# Fitting an antibody to a glycine-rich loop on a MobA-like domain

A glycine-rich loop poses an awkward chemical problem, because it offers plenty of polar backbone and few side chains to grip. In this MobA-like NTP transferase domain-containing protein from Actinomycetes, such a loop carried an arginine and lay among surfaces that mixed hydrophobic and charged residues. The binder was an antibody Fv.

Target sequence: MITGLVLAAGNSVRFGGGLAKQLLPYGGRTLLEASLTVALSAGFDELIVTIRPELAERVDLGGAKAVPTMGTGCGSSVSAGVSAVSPRSDGIVLLLGDQPGVGLEAIHAVRSTGAPGAVCRYDDGLGHPFWFGRPLFGGLRALHGDKAVWKLLHSGPFTEVPVAGPVPIDVDTPADYERLLRVR

Starting Fv: VH: DVQLVESGGGLVQPGGSRKLSCAASGFTFSDYDMHWVRQAPEMGLEWVAYISDDGDSTYYGDTVKGRFTISRDNPKNTLFLQMTSLRSEDTAMYYCARDTFDEELLVYIMDYWGQGTSVTVSS VL: NIMLTQSPSSLAVSAGERVTMSCKSTQSLAQPKQGGNLLAWYQQKPGQSPKLLIYWGSKRASGVPDRFTGSGSGTDFTLTINSVQPEDLAVYYCHQFFIFYTFGGGTKLEIK

This is the structural model for those sequences.
Amino acid sequence: MITGLVLAAGNSVRFGGGLAKQLLPYGGRTLLEASLTVALSAGFDELIVTIRPELAERVDLGGAKAVPTMGTGCGSSVSAGVSAVSPRSDGIVLLLGDQPGVGLEAIHAVRSTGAPGAVCRYDDGLGHPFWFGRPLFGGLRALHGDKAVWKLLHSGPFTEVPVAGPVPIDVDTPADYERLLRVR
Amino acid sequence: DVQLVESGGGLVQPGGSRKLSCAASGFTFSDYDMHWVRQAPEMGLEWVAYISDDGDSTYYGDTVKGRFTISRDNPKNTLFLQMTSLRSEDTAMYYCARDTFDEELLVYIMDYWGQGTSVTVSS
Amino acid sequence: NIMLTQSPSSLAVSAGERVTMSCKSTQSLAQPKQGGNLLAWYQQKPGQSPKLLIYWGSKRASGVPDRFTGSGSGTDFTLTINSVQPEDLAVYYCHQFFIFYTFGGGTKLEIK
């Protein structure tokens, strides 16, 4: 059983305009809905989205389970999401709710490694999705603060999985959103 | 009653520095994002800077980026704008503004503005 | 950057008349999924700071009289004052809050 976990509740909900970044227009949908598209198509046995409750009612989650979070640091969002994962899950594919360019190839690549942890090696760097096998769930539940997920990956056994193309754009600033719109 | 009171303006020479303050009262300051907006004499409004409620995120208008720094002291209910390398084009009335979340629409909008403090950059 | 162009730059009308003023954006401000626009209107009376009138394209802020109406969508927006009162003498600014923050150049309303 493989769980998808999408993070959509971080402190960067707001990116420099009056609209929450999850609600930004993208391809006739919201940025979060566009980012969920690949996860909804990936054949996960369970799909979880960490999201503020007020935003969950405004976005079509496509059947993904909303896990309400306060959004204090990415480690806290991951911890909340992992705590809601089925006890039968063998692993988690971790995705961002502001990164619509992630492809099915990347998801299949990281979940197929057999490694306890994995990251995508794109042409220009490491990026999501990440793979965390069940032995790493305890560490994920204990996360707090920023950069906590990367610290966990560096402290444990992880494998880099090659994926063609650049790291997909994730949206933290208006400049990121403008770049994303140009490459669509 | 929501109140925002700016201070610290005045006359400054080109290349000088000035720090503006905005004292907030009548609401829980630490729950709200804040802005600085300026208005040159006989001109329109120009957004200057934004800061999140916890101070972790800031954005600047292109004309001030690299020269101005927005900050806040939540325990003291005070917003700041540190201005450096001042130019004659920075001459303006400077307003602080509160950004309020509309929970029904899920948008943020500047709803309360202070009275402003005047900065004059003159050689 | 999203730029806003307001027209006319000024106008003068008699009290009781209907007034319209225009704001045009270089990019769409619509959120079609939610049915609104990231555009606002501010009123600035002489010697005062700006006051929020309209946001989300058409929603009146608290305490704003019914004679003020915001309309339009996408790139073209209108502020209407259905029956101008003497206290409406002000400059009216449109404002976008979609990607950063921009103000139009303003429309000055004078009462004859």
């Amino acid at each position: 059983m493989i769980t998808g976990l999408v993070l959509a509740a971080g402190n960067s909900v707001r990116f420099g305009g009056g609209l929450a970044k999850q609600l930004l227009p993208y391809g006739g949908r919201t940025l979060l809905e566009a980012s969920l598209t690949v996860a909804l198509s990936a054949g996960f046995d369970e799909l979880i989205v960490t999201i503020r409750p007020e935003l969950a009612e405004r976005v079509d989650l496509g059947g993904a389970k909303a896990v309400p979070t306060m959004g204090t640091g990415c480690g806290s969002s991951v911890s909340a999401g992992v705590s809601a994962v089925s006890p039968r899950s063998d692993g988690i594919v971790l995705l961002l709710g502001d990164q619509p360019g992630v492809g099915l190839e990347a998801i299949h690549a990281v979940r197929s490694t057999g490694a306890p942890g994995a990251v995508c090696r794109y042409d220009d760097g490491l990026g999501h999705p990440f793979w965390f096998g069940r032995p790493l769930f305890g560490g994920l539940r204990a996360l707090h603060g920023d950069k906590a997920v990367w610290k966990l990956l560096h402290s444990g056994p992880f494998t880099e999985v090659p994926v063609a193309g650049p790291v997909p754009i994730d949206v933290d600033t208006p400049a990121d959103y403008e770049r994303l719109l140009r490459v669509r | 009653d929501v109140q925002l009171v700016e201070s610290g303006g005045g006359l400054v020479q080109p290349g000088g520095s000035r720090k503006l303050s905005c004292a907030a009262s009548g609401f829980t300051f630490s729950d709200y994002d804040m802005h600085w907006v300026r208005q040159a004499p006989e001109m329109g409004l120009e957004w200057v800077a934004y800061i999140s409620d916890d101070g972790d995120s800031t954005y600047y208008g292109d004309t001030v980026k690299g020269r101005f720094t927005i900050s806040r002291d939540n325990p003291k209910n005070t917003l700041f704008l540190q201005m450096t390398s001042l130019r004659s084009e920075d001459t303006a009335m400077y307003y602080c503004a509160r950004d309020t979340f509309d929970e029904e629409l899920l948008v943020y909008i500047m709803d309360y503005w202070g009275q402003g403090t005047s900065v004059t950059v003159s050689s | 950057n999203i730029m806003l162009t307001q027209s006319p730059s000024s106008l003068a009308v008699s009290a009781g008349e209907r007034v319209t003023m225009s704001c045009k954006s270089t990019q769409s401000l619509a959120q079609p999924k939610q049915g609104g626009n990231l555009l606002a209107w501010y009123q600035q009376k002489p010697g005062q700071s700006p006051k929020l009138l309209i946001y989300w394209g058409s929603k009146r802020a608290s305490g704003v009289p019914d004679r003020f109406t915001g309309s339009g969508s996408g790139t073209d927006f209108t502020l209407t004052i259905n029956s101008v009162q003497p206290e409406d003498l002000a400059v009216y600014y449109c404002h976008q809050f979609f990607i950063f923050y921009t103000f139009g150049g303003g429309t000055k309303l004078e009462i004859k």

All structures and binding outcomes here came from computation, and none was measured. Numbering is sequential along each chain. Antibody residues are labelled heavy or light, and unlabelled residues belong to the target. Each mutant was compared with the parent sequence, the best design up to that point.

## Heavy p.Tyr108Glu and light p.Phe98Tyr

Heavy Tyr108 in CDR-H3 lay against Arg14 and Gly18, sharing a backbone hydrogen bond with the latter. Light Phe98 in CDR-L3 touched Leu24, Pro25 and Tyr177. In simulations, this mutant was predicted to bind far less favorably than the parent sequence. It could not be placed reliably. Losing the heavy-chain ring or pushing a hydroxyl into a hydrophobic patch could each have been responsible.

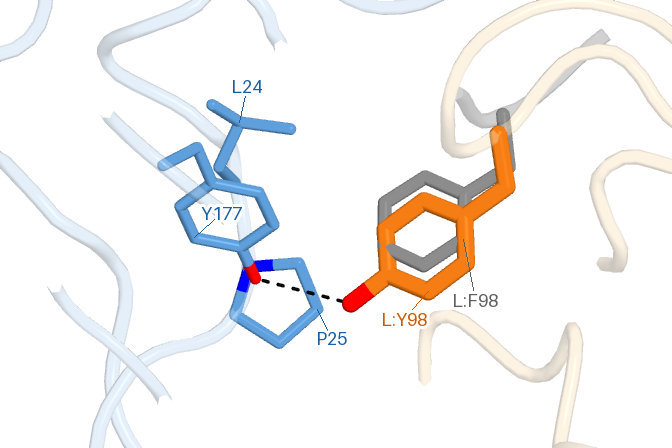
Light p.Phe98Tyr near Leu24, Pro25 and Tyr177, with the old side chain gray, the new one orange and target residues blue. The close-ups each come from a single predicted structure, whose polar contacts are dashed; the text counts only contacts that most of the models share.

## Light p.Phe97Leu and p.Phe100Gly

Light Phe97 rested on Gly18 and bonded to its backbone, while light Phe100 bonded to the Gly16 backbone and touched Pro174. With both swaps, predicted association seemed to deteriorate. No dependable pose emerged, but removing both rings may have loosened CDR-L3 against the glycine loop.

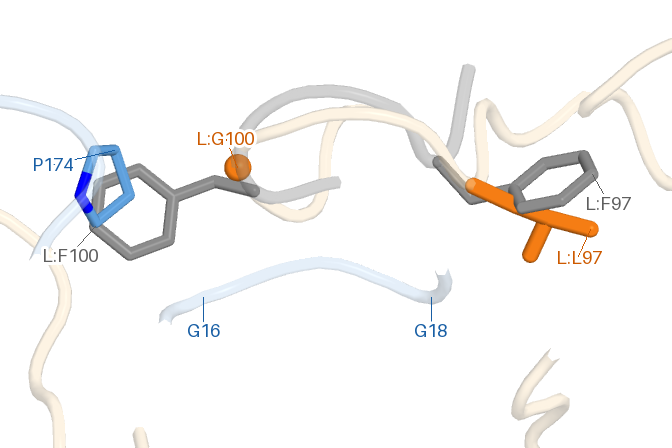
Light p.Phe97Leu and p.Phe100Gly with Gly16, Gly18 and Pro174.

## Light p.Gln31Tyr and p.Phe100Pro

Light Gln31 in CDR-L1 touched Leu19 and Pro25 and hydrogen-bonded to the Leu23 backbone. Light Phe100 held its backbone bond to Gly16. Against the parent sequence, this mutant likely lost heavily on predicted binding. Its pose was uncertain. Proline lacks an amide hydrogen and may have broken the backbone pairing, though the bulky tyrosine was also a suspect.

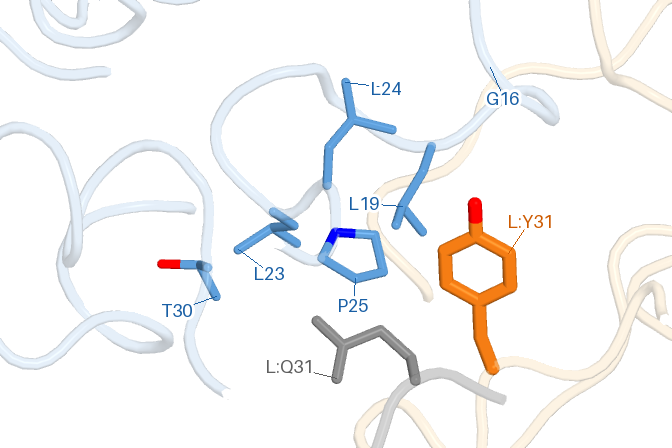
Light p.Gln31Tyr among Leu19, Leu23 and Pro25.

## Light p.Tyr101Gly

Light Tyr101 hydrogen-bonded to Arg14 and the Gly17 backbone while lying against Gly16 and Gly17. The swap rendered the binder less potent in the prediction. The complex was poorly defined, and I inferred that this position needed a side chain able to reach the loop.

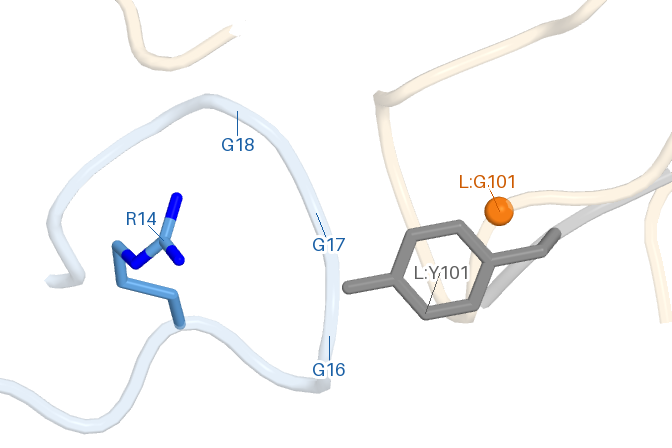
Light p.Tyr101Gly beside Arg14, Gly16 and Gly17.

## Light p.Gln34Asn and p.Phe100Gly

Light Gln34 only grazed Leu19, Leu23 and Arg58, whereas light Phe100 engaged Gly16 and Pro174. This mutant's modelled engagement with the target likely remained steady. Light Asn34 found no lasting partner, and light Gly100 lost Pro174 but kept the backbone bond. That ring thus looked dispensable, which cast suspicion on light p.Phe97Leu in the earlier pair.

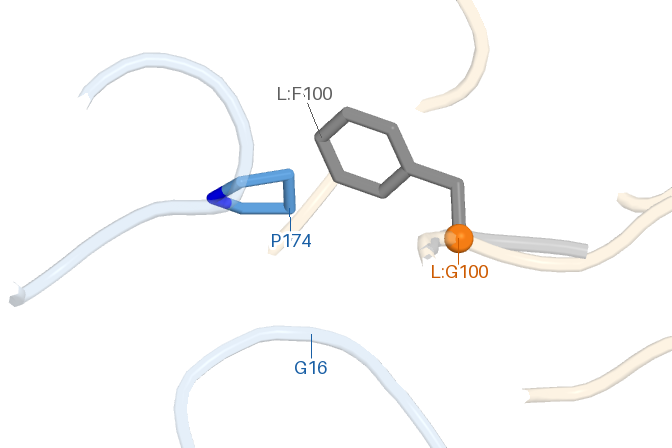
Light p.Phe100Gly with Gly16 and Pro174.

## Heavy p.Asp99Glu and light p.Phe98Leu

Heavy Asp99 formed a salt bridge with Arg14, and light Phe98 sat against Leu24, Pro25 and Tyr177. In simulations, this mutant was predicted to bind more favorably, and it became the parent sequence. Heavy Glu99 kept the bridge, while light Leu98 retained only Pro25. Heavy Val107 now reached Gly18, light Pro32 reached Arg29 and light Ile99 reached Glu178. A longer acid or a smaller hydrophobe may have let the loops settle differently.

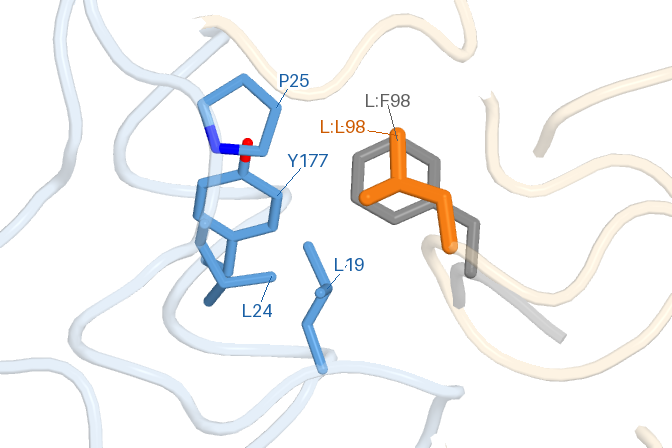
Light p.Phe98Leu near Leu24, Pro25 and Tyr177.

## Light p.Tyr101Arg

Light Tyr101 still hydrogen-bonded to Arg14 and the Gly17 backbone. With arginine there, predicted association seemed to improve, and the swap was carried forward. Light Arg101 bonded to the backbones of Gly16 and Gly17, and nearby contacts shifted, with heavy Val107 moving from Gly18 to Leu19. Guanidinium suits exposed carbonyls, which probably outweighed the like charge of Arg14. Heavy Asp33 and heavy Glu99 may also have softened that repulsion.

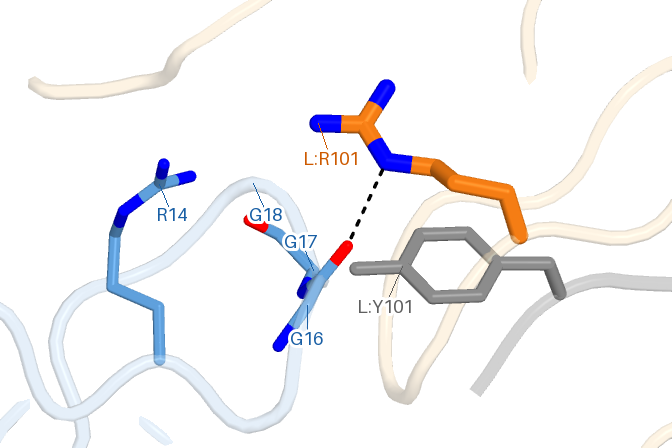
Light p.Tyr101Arg beside Arg14, Gly16 and Gly17.

## Heavy p.Ser57Asn and p.Val107Ile

Heavy Ser57 in CDR-H2 had no stable partner, and heavy Val107 touched Leu19. Against the parent sequence, the mutant likely tied on computed binding and was not kept. Heavy Asn57 remained unengaged and heavy Ile107 still met Leu19, so the added bulk apparently found nothing new.

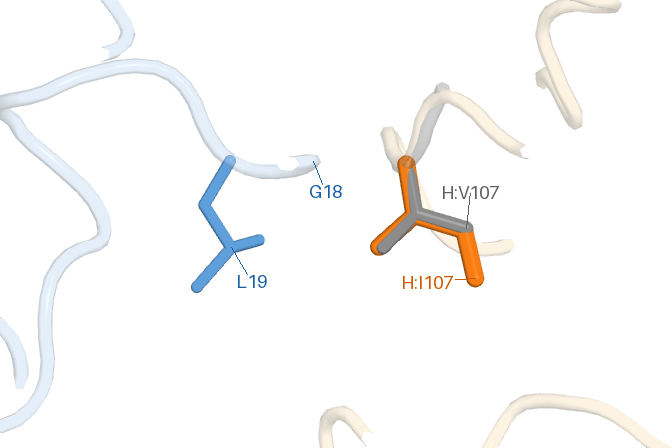
Heavy p.Val107Ile near Gly18 and Leu19.

## Light p.Ile99Val

Light Ile99 nestled against Phe15, Pro174 and Tyr177. Shortening it rendered the binder less potent in the model. Valine kept Pro174 and Tyr177 but missed Phe15, and heavy Val107 lost Leu19. In this background, the extra carbon probably helped fill the hydrophobic patch.

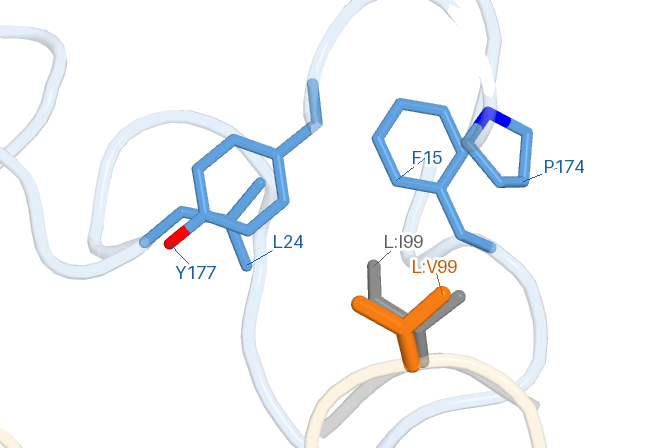
Light p.Ile99Val among Phe15, Pro174 and Tyr177.

## Heavy p.Tyr108Ile and light p.Arg101Lys

Heavy Tyr108 covered Arg14 and Gly18, and light Arg101 bonded to the Gly16 and Gly17 backbones. This mutant's predicted engagement likely faded sharply. No trustworthy pose was found. Isoleucine lacks a flat face and lysine cannot spread hydrogen bonds as arginine does, so either swap might have weakened the hold on the loop.

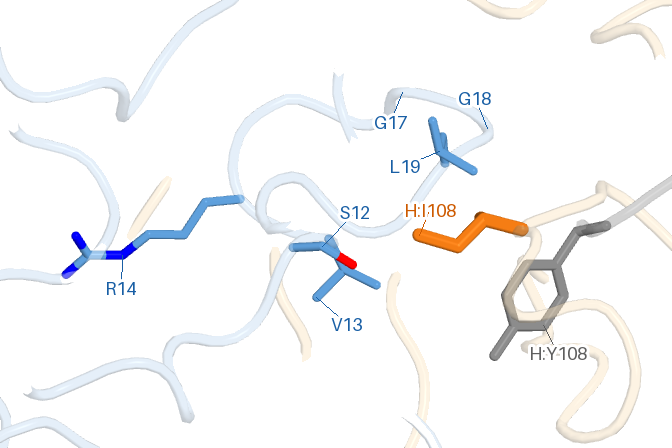
Heavy p.Tyr108Ile near Arg14, Gly17 and Gly18.

## Light p.Gln31Glu, p.Lys33Arg and p.Phe100Thr

Light Gln31 bonded to the Leu23 backbone and touched Pro25. Light Lys33 met Arg29 and salt-bridged to the target's Glu33. Light Phe100 touched Pro174, its backbone now paired with Phe15. In simulations, this mutant was predicted to bind more favorably and became the parent sequence.

Light Glu31 only brushed the target, light Arg33 lay along Leu23 and Thr30, and light Thr100 preserved both of its predecessor's interactions. Light Pro32 gained Pro25 and Arg29, and light Asn1 made a backbone hydrogen bond to Glu178. Reseating CDR-L1 may have repaid the lost polar bonds, but no single swap could be credited.

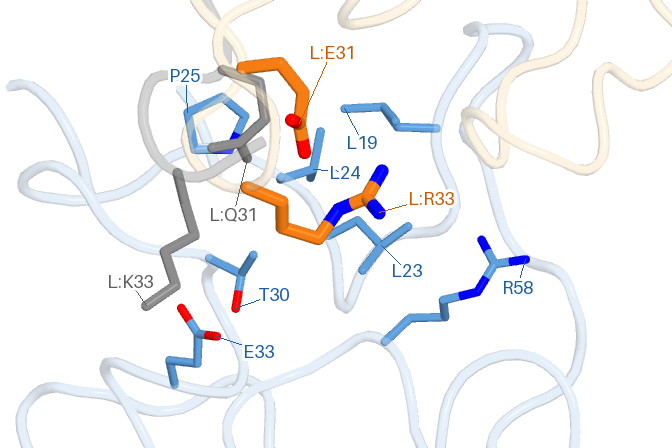
Light p.Lys33Arg and p.Gln31Glu with Leu23, Pro25, Thr30 and the target's Glu33.

## Heavy p.Leu106Val, light p.Ala30Trp and light p.Ile99Asn

Heavy Leu106 touched Leu23 and Arg58, light Ala30 skimmed Pro25, and light Ile99 met Phe15, Pro174 and Tyr177. With these swaps, predicted association seemed to deteriorate badly. The valine and tryptophan kept the old partners, but light Asn99 held only Tyr177, and light Thr100 lost its backbone bond. A small polar amide in the hydrophobic patch was the most plausible cause.

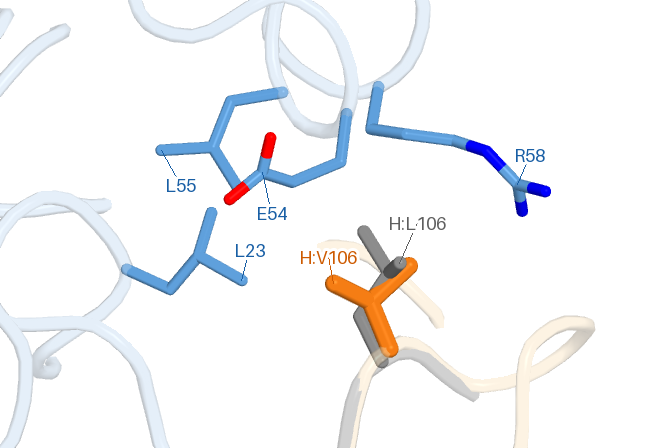
Heavy p.Leu106Val among Leu23, Glu54, Leu55 and Arg58.

## Light p.Leu38Phe and p.Ile99Phe

Light Leu38 rested on Leu19, and light Ile99 on Phe15, Pro174 and Tyr177. Against the parent sequence, the mutant likely lost on predicted binding by a wide margin. Light Phe38 added Pro25, light Phe99 traded Phe15 for Glu178, and light Arg33 left Leu23 and bridged to the target's Glu33. The rings may have displaced CDR-L1, though the contacts did not explain so large a loss.

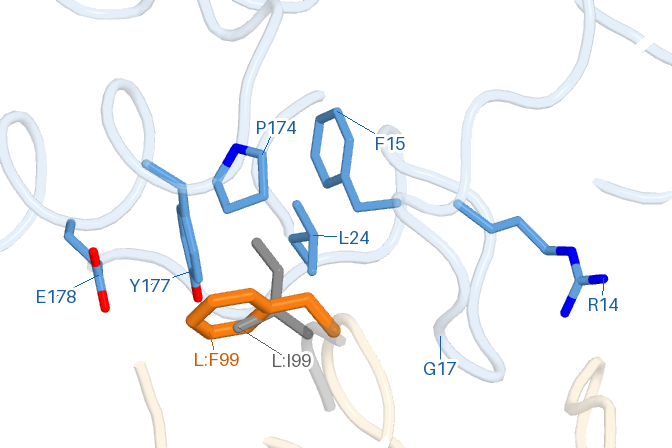
Light p.Ile99Phe with Phe15, Pro174, Tyr177 and Glu178.

## Heavy p.Asp33Glu and light p.Ile99Val

Heavy Asp33 in CDR-H1 salt-bridged to Arg14, and light Ile99 occupied its hydrophobic patch. The swaps rendered the binder neither more nor less potent in the prediction, so the parent sequence stayed. Heavy Glu33 scarcely reached Arg14, suggesting that this bridge was expendable here. Light Val99 retained Phe15 this time, perhaps explaining why it was tolerated.

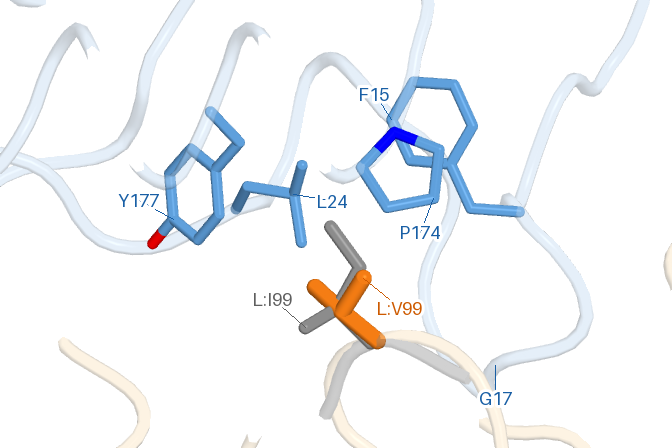
Light p.Ile99Val beside Phe15, Leu24, Pro174 and Tyr177.

## Light p.Ile99Val and p.Thr100Gly

Light Ile99 and light Thr100 both touched Pro174 and engaged Phe15, by side chain and backbone respectively. This mutant's modelled engagement likely faded. The valine missed Phe15 again, and the glycine kept its backbone bond but lost Pro174. Each new residue had appeared in a tie before, so trimming both neighbors may have removed too much packing.

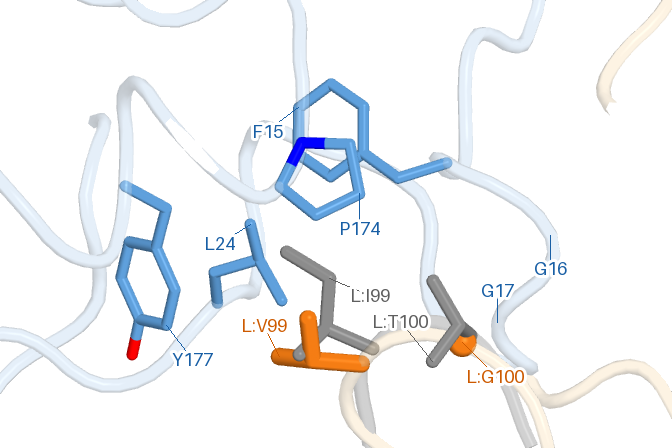
Light p.Ile99Val and p.Thr100Gly near Phe15, Pro174 and Tyr177.

## Heavy p.Tyr59Phe, heavy p.Val107Gln and light p.Gln27Tyr

Heavy Tyr59 lay on Phe15 and Gly16. Heavy Val107 grazed Gly18 and Leu19, as light Gln27 did Tyr177 and Leu181. In simulations, this mutant was predicted to bind far less favorably. Heavy Phe59 lost Gly16, heavy Gln107 stayed marginal, and light Tyr27 settled on Leu181. These modest changes left the large drop unexplained.

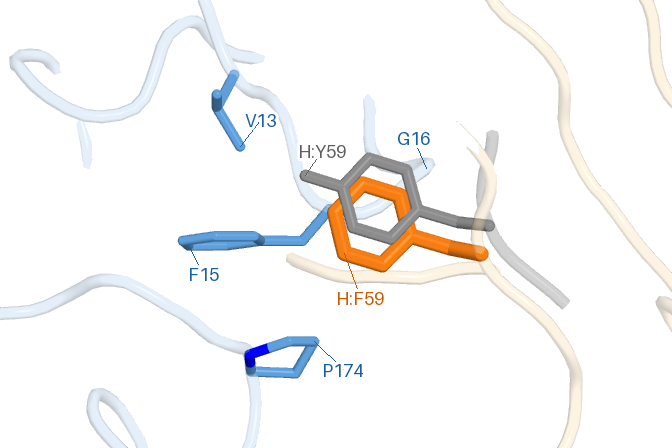
Heavy p.Tyr59Phe beside Phe15 and Gly16.

## Heavy p.Tyr59Leu, light p.Arg33Asp and light p.Ile99Tyr

Heavy Tyr59 touched Phe15 and Gly16, light Arg33 touched Leu23 and Thr30, and light Ile99 touched Phe15, Pro174 and Tyr177. With these swaps, predicted association seemed to hold, and the parent sequence stayed. Light Tyr99 kept those partners, added Leu24 and hydrogen-bonded to Glu178. Heavy Leu59 lost Gly16, light Asp33 largely withdrew, and heavy Tyr50 and light Thr100 lost hydrogen bonds to the loop. Gains and losses probably cancelled.

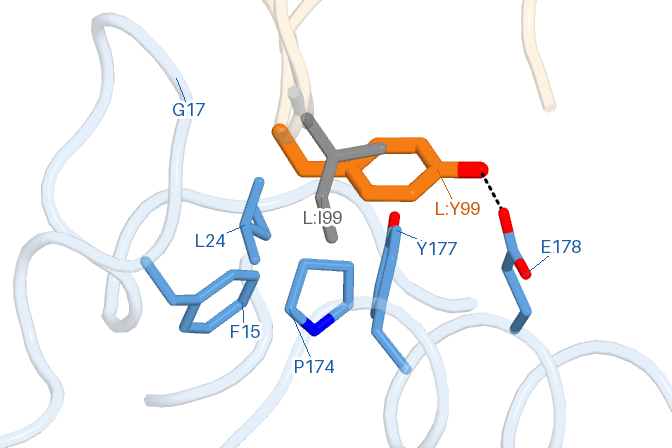
Light p.Ile99Tyr among Phe15, Leu24, Pro174, Tyr177 and Glu178.

## What this target wants from a binder

The best design carried heavy p.Asp99Glu and light p.Gln31Glu, p.Lys33Arg, p.Phe98Leu, p.Phe100Thr and p.Tyr101Arg. It was predicted to bind far better than the starting Fv, with a confidently modelled interface.

Final Fv: VH: DVQLVESGGGLVQPGGSRKLSCAASGFTFSDYDMHWVRQAPEMGLEWVAYISDDGDSTYYGDTVKGRFTISRDNPKNTLFLQMTSLRSEDTAMYYCARETFDEELLVYIMDYWGQGTSVTVSS VL: NIMLTQSPSSLAVSAGERVTMSCKSTQSLAEPRQGGNLLAWYQQKPGQSPKLLIYWGSKRASGVPDRFTGSGSGTDFTLTINSVQPEDLAVYYCHQFLITRTFGGGTKLEIK

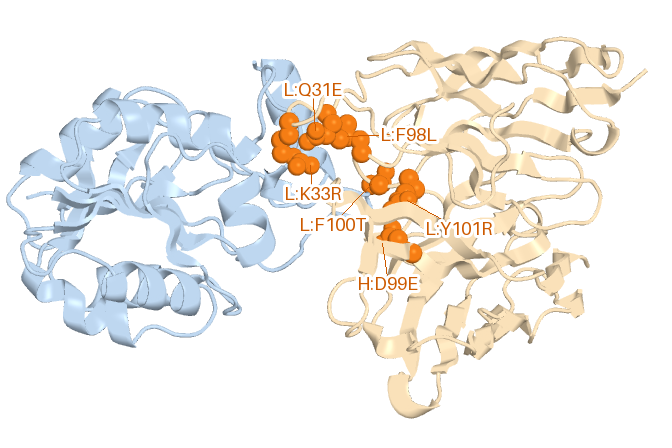
The final complex, with the target pale blue, the binder pale orange and side chains that differ from the start as orange spheres.

The predictions favored gripping the loop from Arg14 to Gly18 by its backbone, through light Phe97, light Thr100, light Arg101 and heavy Tyr108. Arginine at light 101 was the only improvement isolated to one swap. Light 100 accepted varied side chains, though the proline mutant fared badly. Arg14 was met by heavy Asp33 and heavy Glu99 and flanked by heavy Tyr50 and heavy Tyr108.

Around that core, the models favored moderate hydrophobes: light Leu98 on Pro25, light Leu38 on Leu19, heavy Leu106 on Leu23 and Arg58, and at light 99 a side chain that reached Phe15 as well as Pro174 and Tyr177. Isoleucine did so consistently, and tyrosine managed it in a tie.

The predictions argued against glycine at light 101, small polar residues at light 99 and giving up the rings of heavy Tyr108 or light Phe97, although all but the first warning rested on combined swaps.